Scientist: The target is a cyanobacterial PAS domain-containing protein: MNSVLIWYIQMLQTPPTIAELKQGDLAVVVADQQGNVVDVNSHFERIFGWTSTEIIGQPLTVILPPFFQDAHNLGFARFSATGHSKVLNHPLNLKAVTKDNQEIESEHFIVAEKQGEQWLFAATLRPL

The starting binder is a nanobody: QWQLVESGGGLVQAGGSLRLSCTASGFTYDIDIVGWYRQTAGNEREWVAFIDDDGSTGYADSVEGRFTISRDNAKNTVYLQMNSLKPEDTAVYYCAAIVFRPRRKELLFYWGQGTPVTVSS

Predicted structure:
Amino acid sequence: MNSVLIWYIQMLQTPPTIAELKQGDLAVVVADQQGNVVDVNSHFERIFGWTSTEIIGQPLTVILPPFFQDAHNLGFARFSATGHSKVLNHPLNLKAVTKDNQEIESEHFIVAEKQGEQWLFAATLRPL
Amino acid sequence: QWQLVESGGGLVQAGGSLRLSCTASGFTYDIDIVGWYRQTAGNEREWVAFIDDDGSTGYADSVEGRFTISRDNAKNTVYLQMNSLKPEDTAVYYCAAIVFRPRRKELLFYWGQGTPVTVSS
């Protein structure tokens, strides 16, 4: 059973925590509900060329193609108003941008975790 | 491919009303969210309102209580009813859509071409 299918089956039961994702084998980026990066793992640093010191505090949009920045804002408006998103817990083939402005096709998997009264969002990014 | 076409913009006096339309056409109806944005000269586009496929809506603080978003599924059209218009509502209004196709692992984003609205004092 390939890794994509295993992840999909696991997501139908319960989504993984941010901590579980960070300890795995994939690049991970974590953002707060204002859209700012608060954490990355070493796999992310290696693949996307950012050190954690460089990217923490930056807007998540620095790793997104420009045309997806408004899509992120629209999806966030829905999530803020309703608490729902259809894209969470589903693998998606999207583009991400390295520090050197290289676009990488990757499989994204986005989860949300409530910590106190605030939401954190994490994505795994697997280069295709 | 599918397309968003806005209509209904124009010139209106302050206190007046306009209804904008956004009609989607194409090969798919997997629209997750439709939103309205607006852009004034020299500024970035700002979000105005959304309606999702479940009928949930939301509004920016600057328009809440004056603007109403709705949809007509038979016409594949989303409307923005703009009441009590102010000169600061003057902008080009853009429709945008998120298309979510989970079986294809696709998340797509589309803009319309925009419809200008001018609110005179």

Where do they meet?

Colleague: On a helical face of the target, including D70, A71, L74, A77 and R78, and on the neighboring loop and strands, including K86, L92, N93 and E107. Numbering is sequential along each chain, not an antibody scheme. All structures and effects here are computed predictions, not measurements.

Scientist: Up, down or flat: binding after the nanobody mutations I33D/P102S?

Colleague: Down, in the prediction. In CDR1, I33 rests against target L74 and R78. Aspartate trades that packing for salt bridges to target R78 and K86, while binder D32 loses its bridge to R78. Position 102 in CDR3 only grazes target H90 either way. Charge may be a poor substitute for nonpolar contact at 33, though the mutations aren't separated.

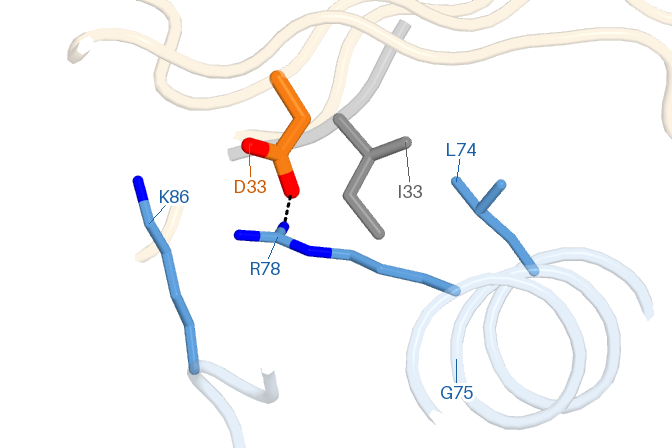
I33D near target L74, R78 and K86, with the old side chain gray, the new one orange and target residues blue. In every panel, a dashed line is a polar contact in that particular model; the text counts only contacts that most of the models share.

Scientist: Does I33V/F109D damage binding?

Colleague: It does; predicted binding suffers greatly. The shorter V33 keeps target L74 but loses R78. In CDR3, F109 lies against target D70 and A71, whereas aspartate merely brushes target F67. A carboxylate near the acidic D70 is plausibly unwelcome. The starting design stays.

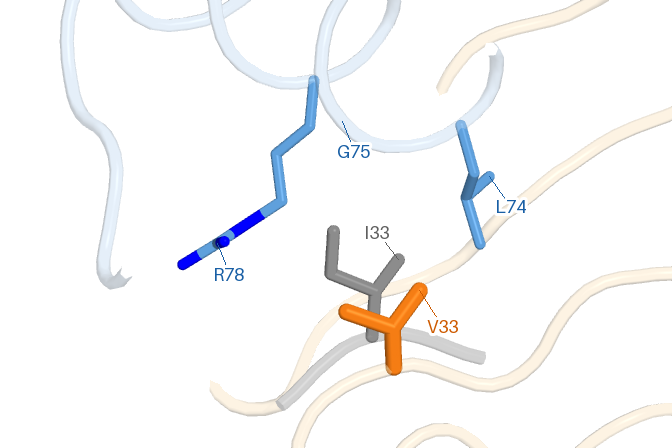
I33V beside target L74, G75 and R78.

Scientist: How would you classify the effect of I98L/F109L?

Colleague: Predicted binding is greatly increased, making this the best design so far. In CDR3, L98 keeps target A71 but gives up L74, and L109 meets target D70 and A71 as phenylalanine did. Binder D32 loses its bridge to target R78. The contacts don't explain the gain, although the leucines may fit the helix more comfortably. Both carry forward.

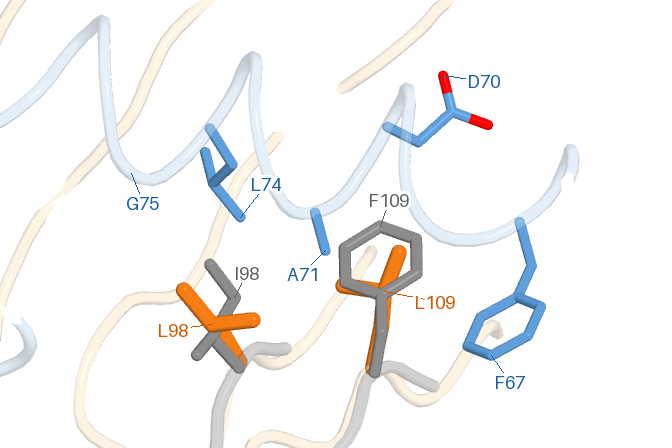
I98L/F109L beside target F67, D70, A71 and L74.

Scientist: Does adding K105Y/L109D raise binding?

Colleague: It doesn't; it sharply lowers predicted binding. K105 in CDR3 lies along target P91, L92 and N93, makes a backbone hydrogen bond with N93 and pairs with target E107. Tyrosine removes its charge, while D109 replaces a nonpolar contact with an acid. The variant has no reliable placement, so its new contacts are unknown.

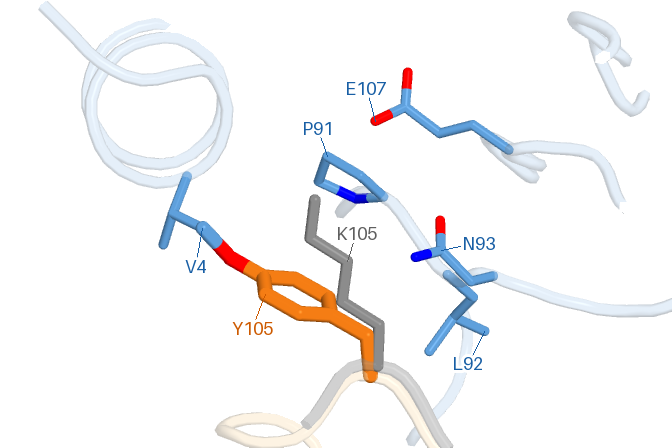
K105Y with target P91, L92, N93 and E107.

Scientist: Is binding up, down or flat after D52A/L109S?

Colleague: Far down, as modelled. Alanine at 52 in CDR2 still touches target R78 but cannot form the aspartate's salt bridge. Serine at 109 gives up leucine's packing and only skims target F67 and A71. Either loss could matter.

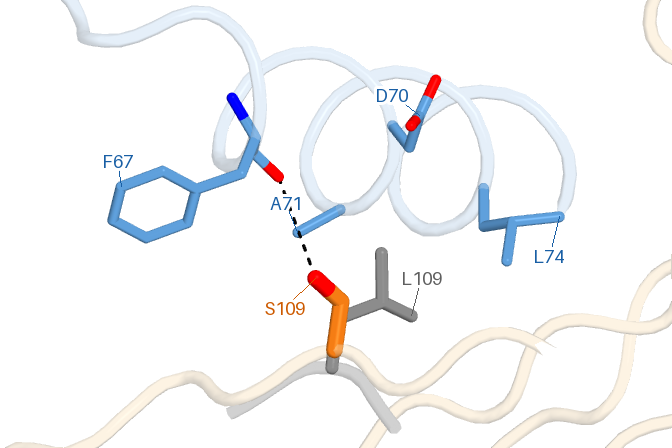
L109S near target F67, D70 and A71.

Scientist: Does I33V/K105F hurt binding?

Colleague: It does, severely, by prediction. V33 again loses target R78. F105 keeps the backbone hydrogen bond and lysine's packing partners, even adding target H90, but loses the bridge to target E107. The extra aromatic contact apparently cannot cover these losses.

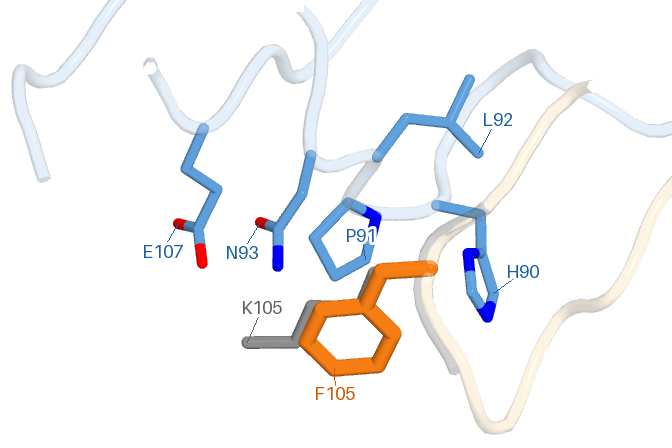
K105F beside target H90, P91, L92, N93 and E107.

Scientist: With F50D/L107Y, is binding increased, decreased or unchanged?

Colleague: Greatly decreased, the prediction says. F50 in CDR2 covers target A77, R78 and A81, and L107 in CDR3 touches target L92. Aspartate removes a broad hydrophobic surface and tyrosine demands more room, but with no dependable bound arrangement, these are only possible causes.

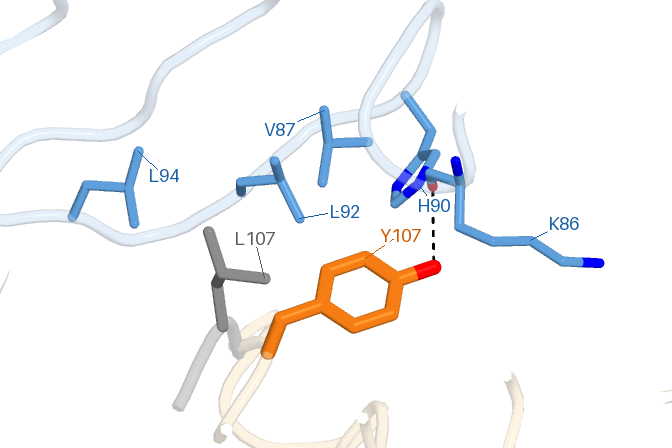
L107Y with target V87, H90 and L92.

Scientist: Does F100N/L109E improve binding?

Colleague: No, expected binding falls steeply. F100 in CDR3 spans target K86, V87, H90 and L92, a patch that small, polar asparagine probably cannot cover. E109 puts an acid where leucine meets target D70. The new contacts are too uncertain to describe.

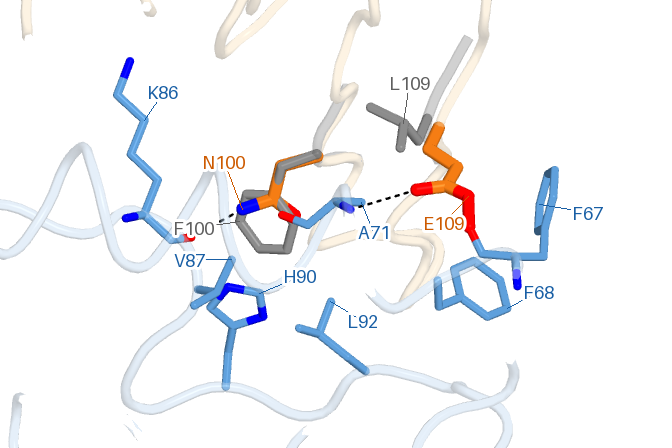
F100N/L109E with target F67, A71, K86, V87, H90 and L92.

Scientist: Up, down or flat after R104P/K105Y?

Colleague: Predicted binding is far down. Position 104 in CDR3 hardly reaches target N93 with either residue. Y105 keeps the backbone bond and leans on target H90 and L92, but loses the E107 bridge and the packing against P91 and N93. Binder F100 also loses target H90. Proline may additionally constrain the loop.

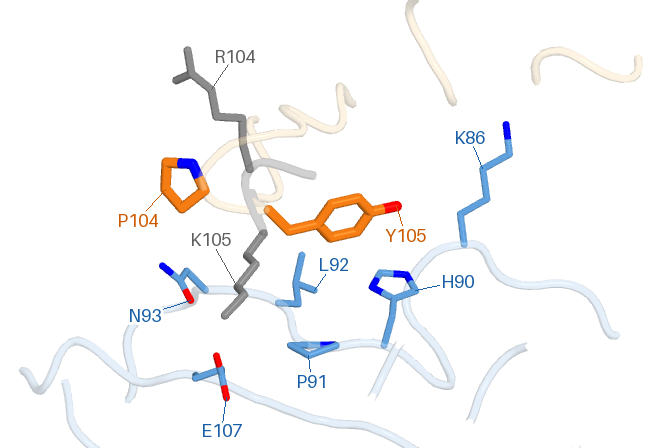
R104P/K105Y near target H90, L92, N93 and E107.

Scientist: Is S56G/F100Y damaging?

Colleague: It is; modelled binding suffers. Position 56 in CDR2 remains at the fringe of target T82. Y100 gains a hydrogen bond to the backbone of target K86 but loses V87 and H90, and binder L107 comes off target L92. The new bond may not repay the lost packing, or glycine may loosen CDR2.

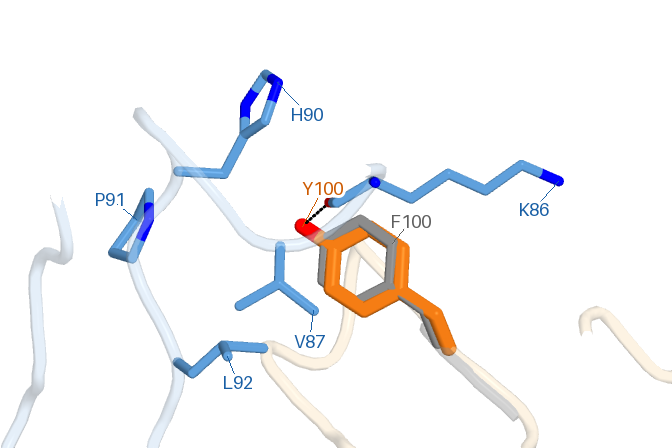
F100Y beside target K86, V87, H90 and L92.

Scientist: How do you classify D52L/K105E?

Colleague: As a large predicted decrease. Leucine removes the charge that pairs with target R78, and glutamate reverses the one facing target E107. Lost charge matching is a reasonable inference, though this round yields no trustworthy pose to confirm it.

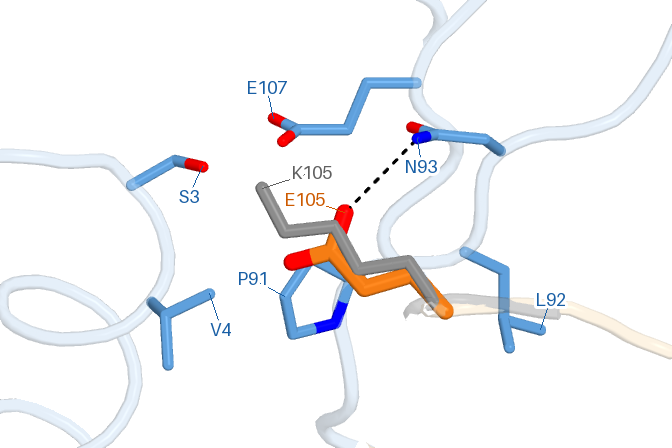
K105E with target P91, L92, N93 and E107.

Scientist: Does D52N/D53S raise binding?

Colleague: It doesn't; computed binding drops. In the best design so far, both CDR2 aspartates pair with target R78, and D53 also pairs with target K86. N52 still lies against R78 and hydrogen-bonds to it, while S53 scarcely reaches K86. Binder D32 regains its R78 bridge, apparently without making up for the missing acids.

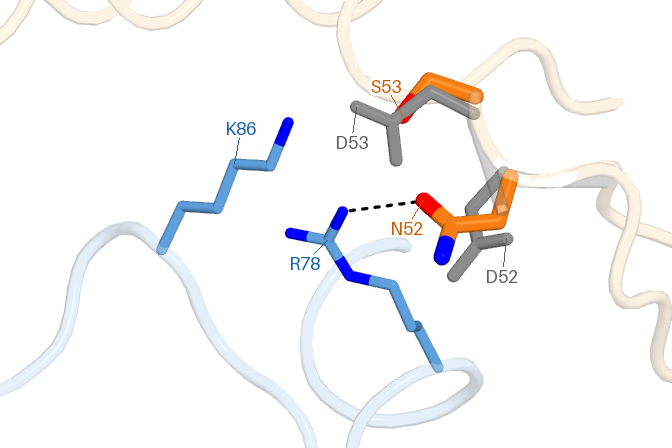
D52N/D53S beside target R78 and K86.

Scientist: Which way does binding go after K105W/L107W?

Colleague: Far down, in the prediction. Two bulky rings replace the lysine paired with target E107 and the leucine touching target L92. Crowding and lost charge are both plausible, but the binder cannot be placed with confidence.

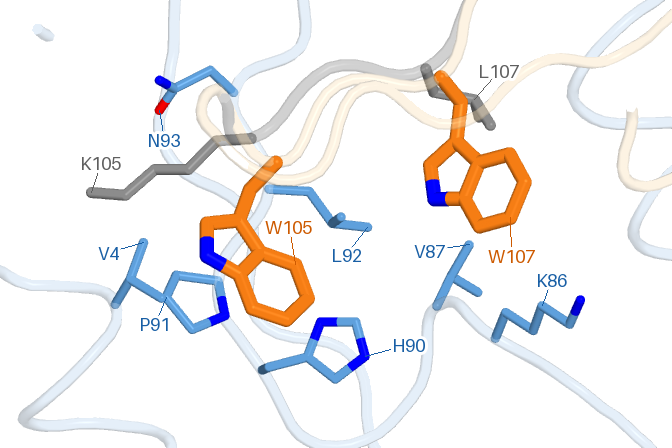
K105W/L107W with target V87, H90, P91, L92 and N93.

Scientist: Does F50T/K105M harm binding?

Colleague: It does; predicted binding suffers badly. T50 keeps target R78 but loses A77 and A81. M105 preserves lysine's packing and backbone bond, yet touches target E107 without a salt bridge. That suggests shape alone is insufficient at 105, although losing the ring at 50 could also account for the drop.

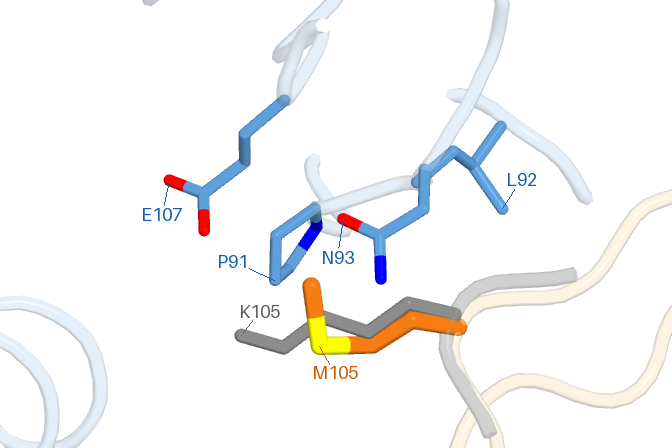
K105M beside target P91, L92, N93 and E107.

Scientist: Increased, decreased or unchanged with D54E/L107I?

Colleague: Decreased, as computed. D54 in CDR2 has no consistent contact here, and glutamate only brushes target R78 and H84. I107 keeps target L92 and adds V87. These contacts don't explain the decline.

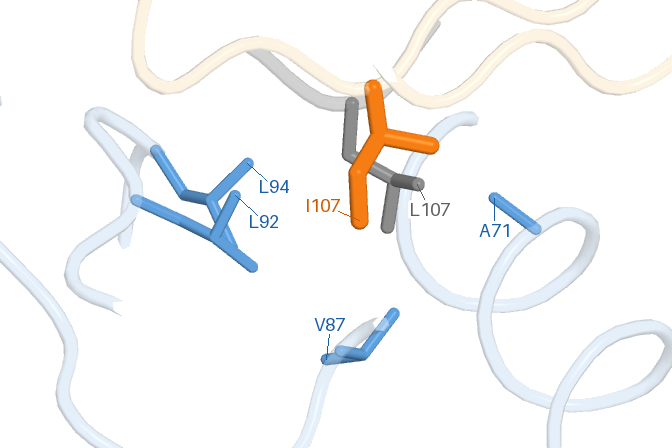
L107I near target A71, V87 and L92.

Scientist: Does R104L/L108R raise binding?

Colleague: It does, by prediction, and both CDR3 mutations are kept. Position 104 still only grazes target N93, and 108 has no lasting contact before or after. Nearby, binder L107 gains target F67 and F68, while binder K105 comes close to the like-charged target R126. The benefit may come indirectly from how the loop sits, and neither mutation can take sole credit.

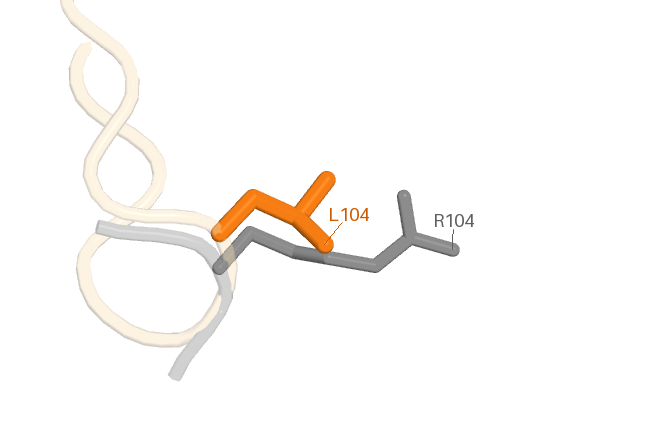
R104L, with no target residue close enough to be drawn.

Scientist: Which design is best overall?

Colleague: The one carrying I98L/R104L/L108R/F109L. It is predicted to bind far better than the start, with a confidently modelled interface: QWQLVESGGGLVQAGGSLRLSCTASGFTYDIDIVGWYRQTAGNEREWVAFIDDDGSTGYADSVEGRFTISRDNAKNTVYLQMNSLKPEDTAVYYCAALVFRPRLKELRLYWGQGTPVTVSS

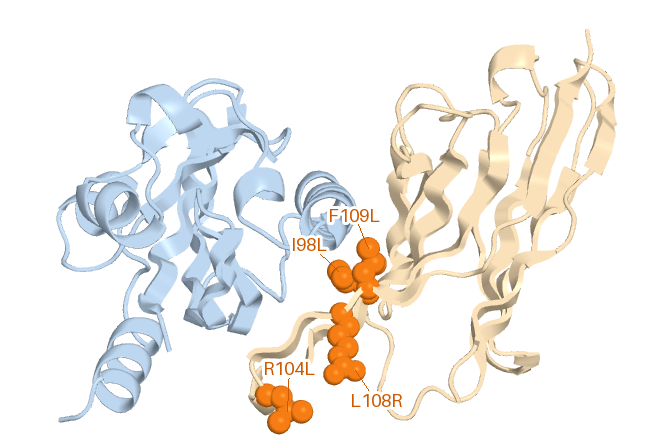
The whole final complex, with the target pale blue, the binder pale orange and side chains that differ from the start as orange spheres.

Scientist: So what does this target want from a binder?

Colleague: The predictions favor hydrophobic cover for its helical face: binder I33 and F50, leucines at 98 and 109, and the framework aromatics Y37, W47 and W111, which go unvaried. They favor binder F100 and L107 around target L92, and acids at binder 52 and 53, joined by D32 and D54, facing target R78 and K86. At binder 105 they favor lysine, which combines packing and a backbone bond with a charge matching target E107.

They disfavor acidic or small polar residues at binder 33, 50, 100 and 109, large aromatics at 107, and losing the charges at 52, 53 or 105. Every round pairs two mutations, so each preference is an inference, with the most repeated support for keeping K105 and a nonpolar side chain at 109.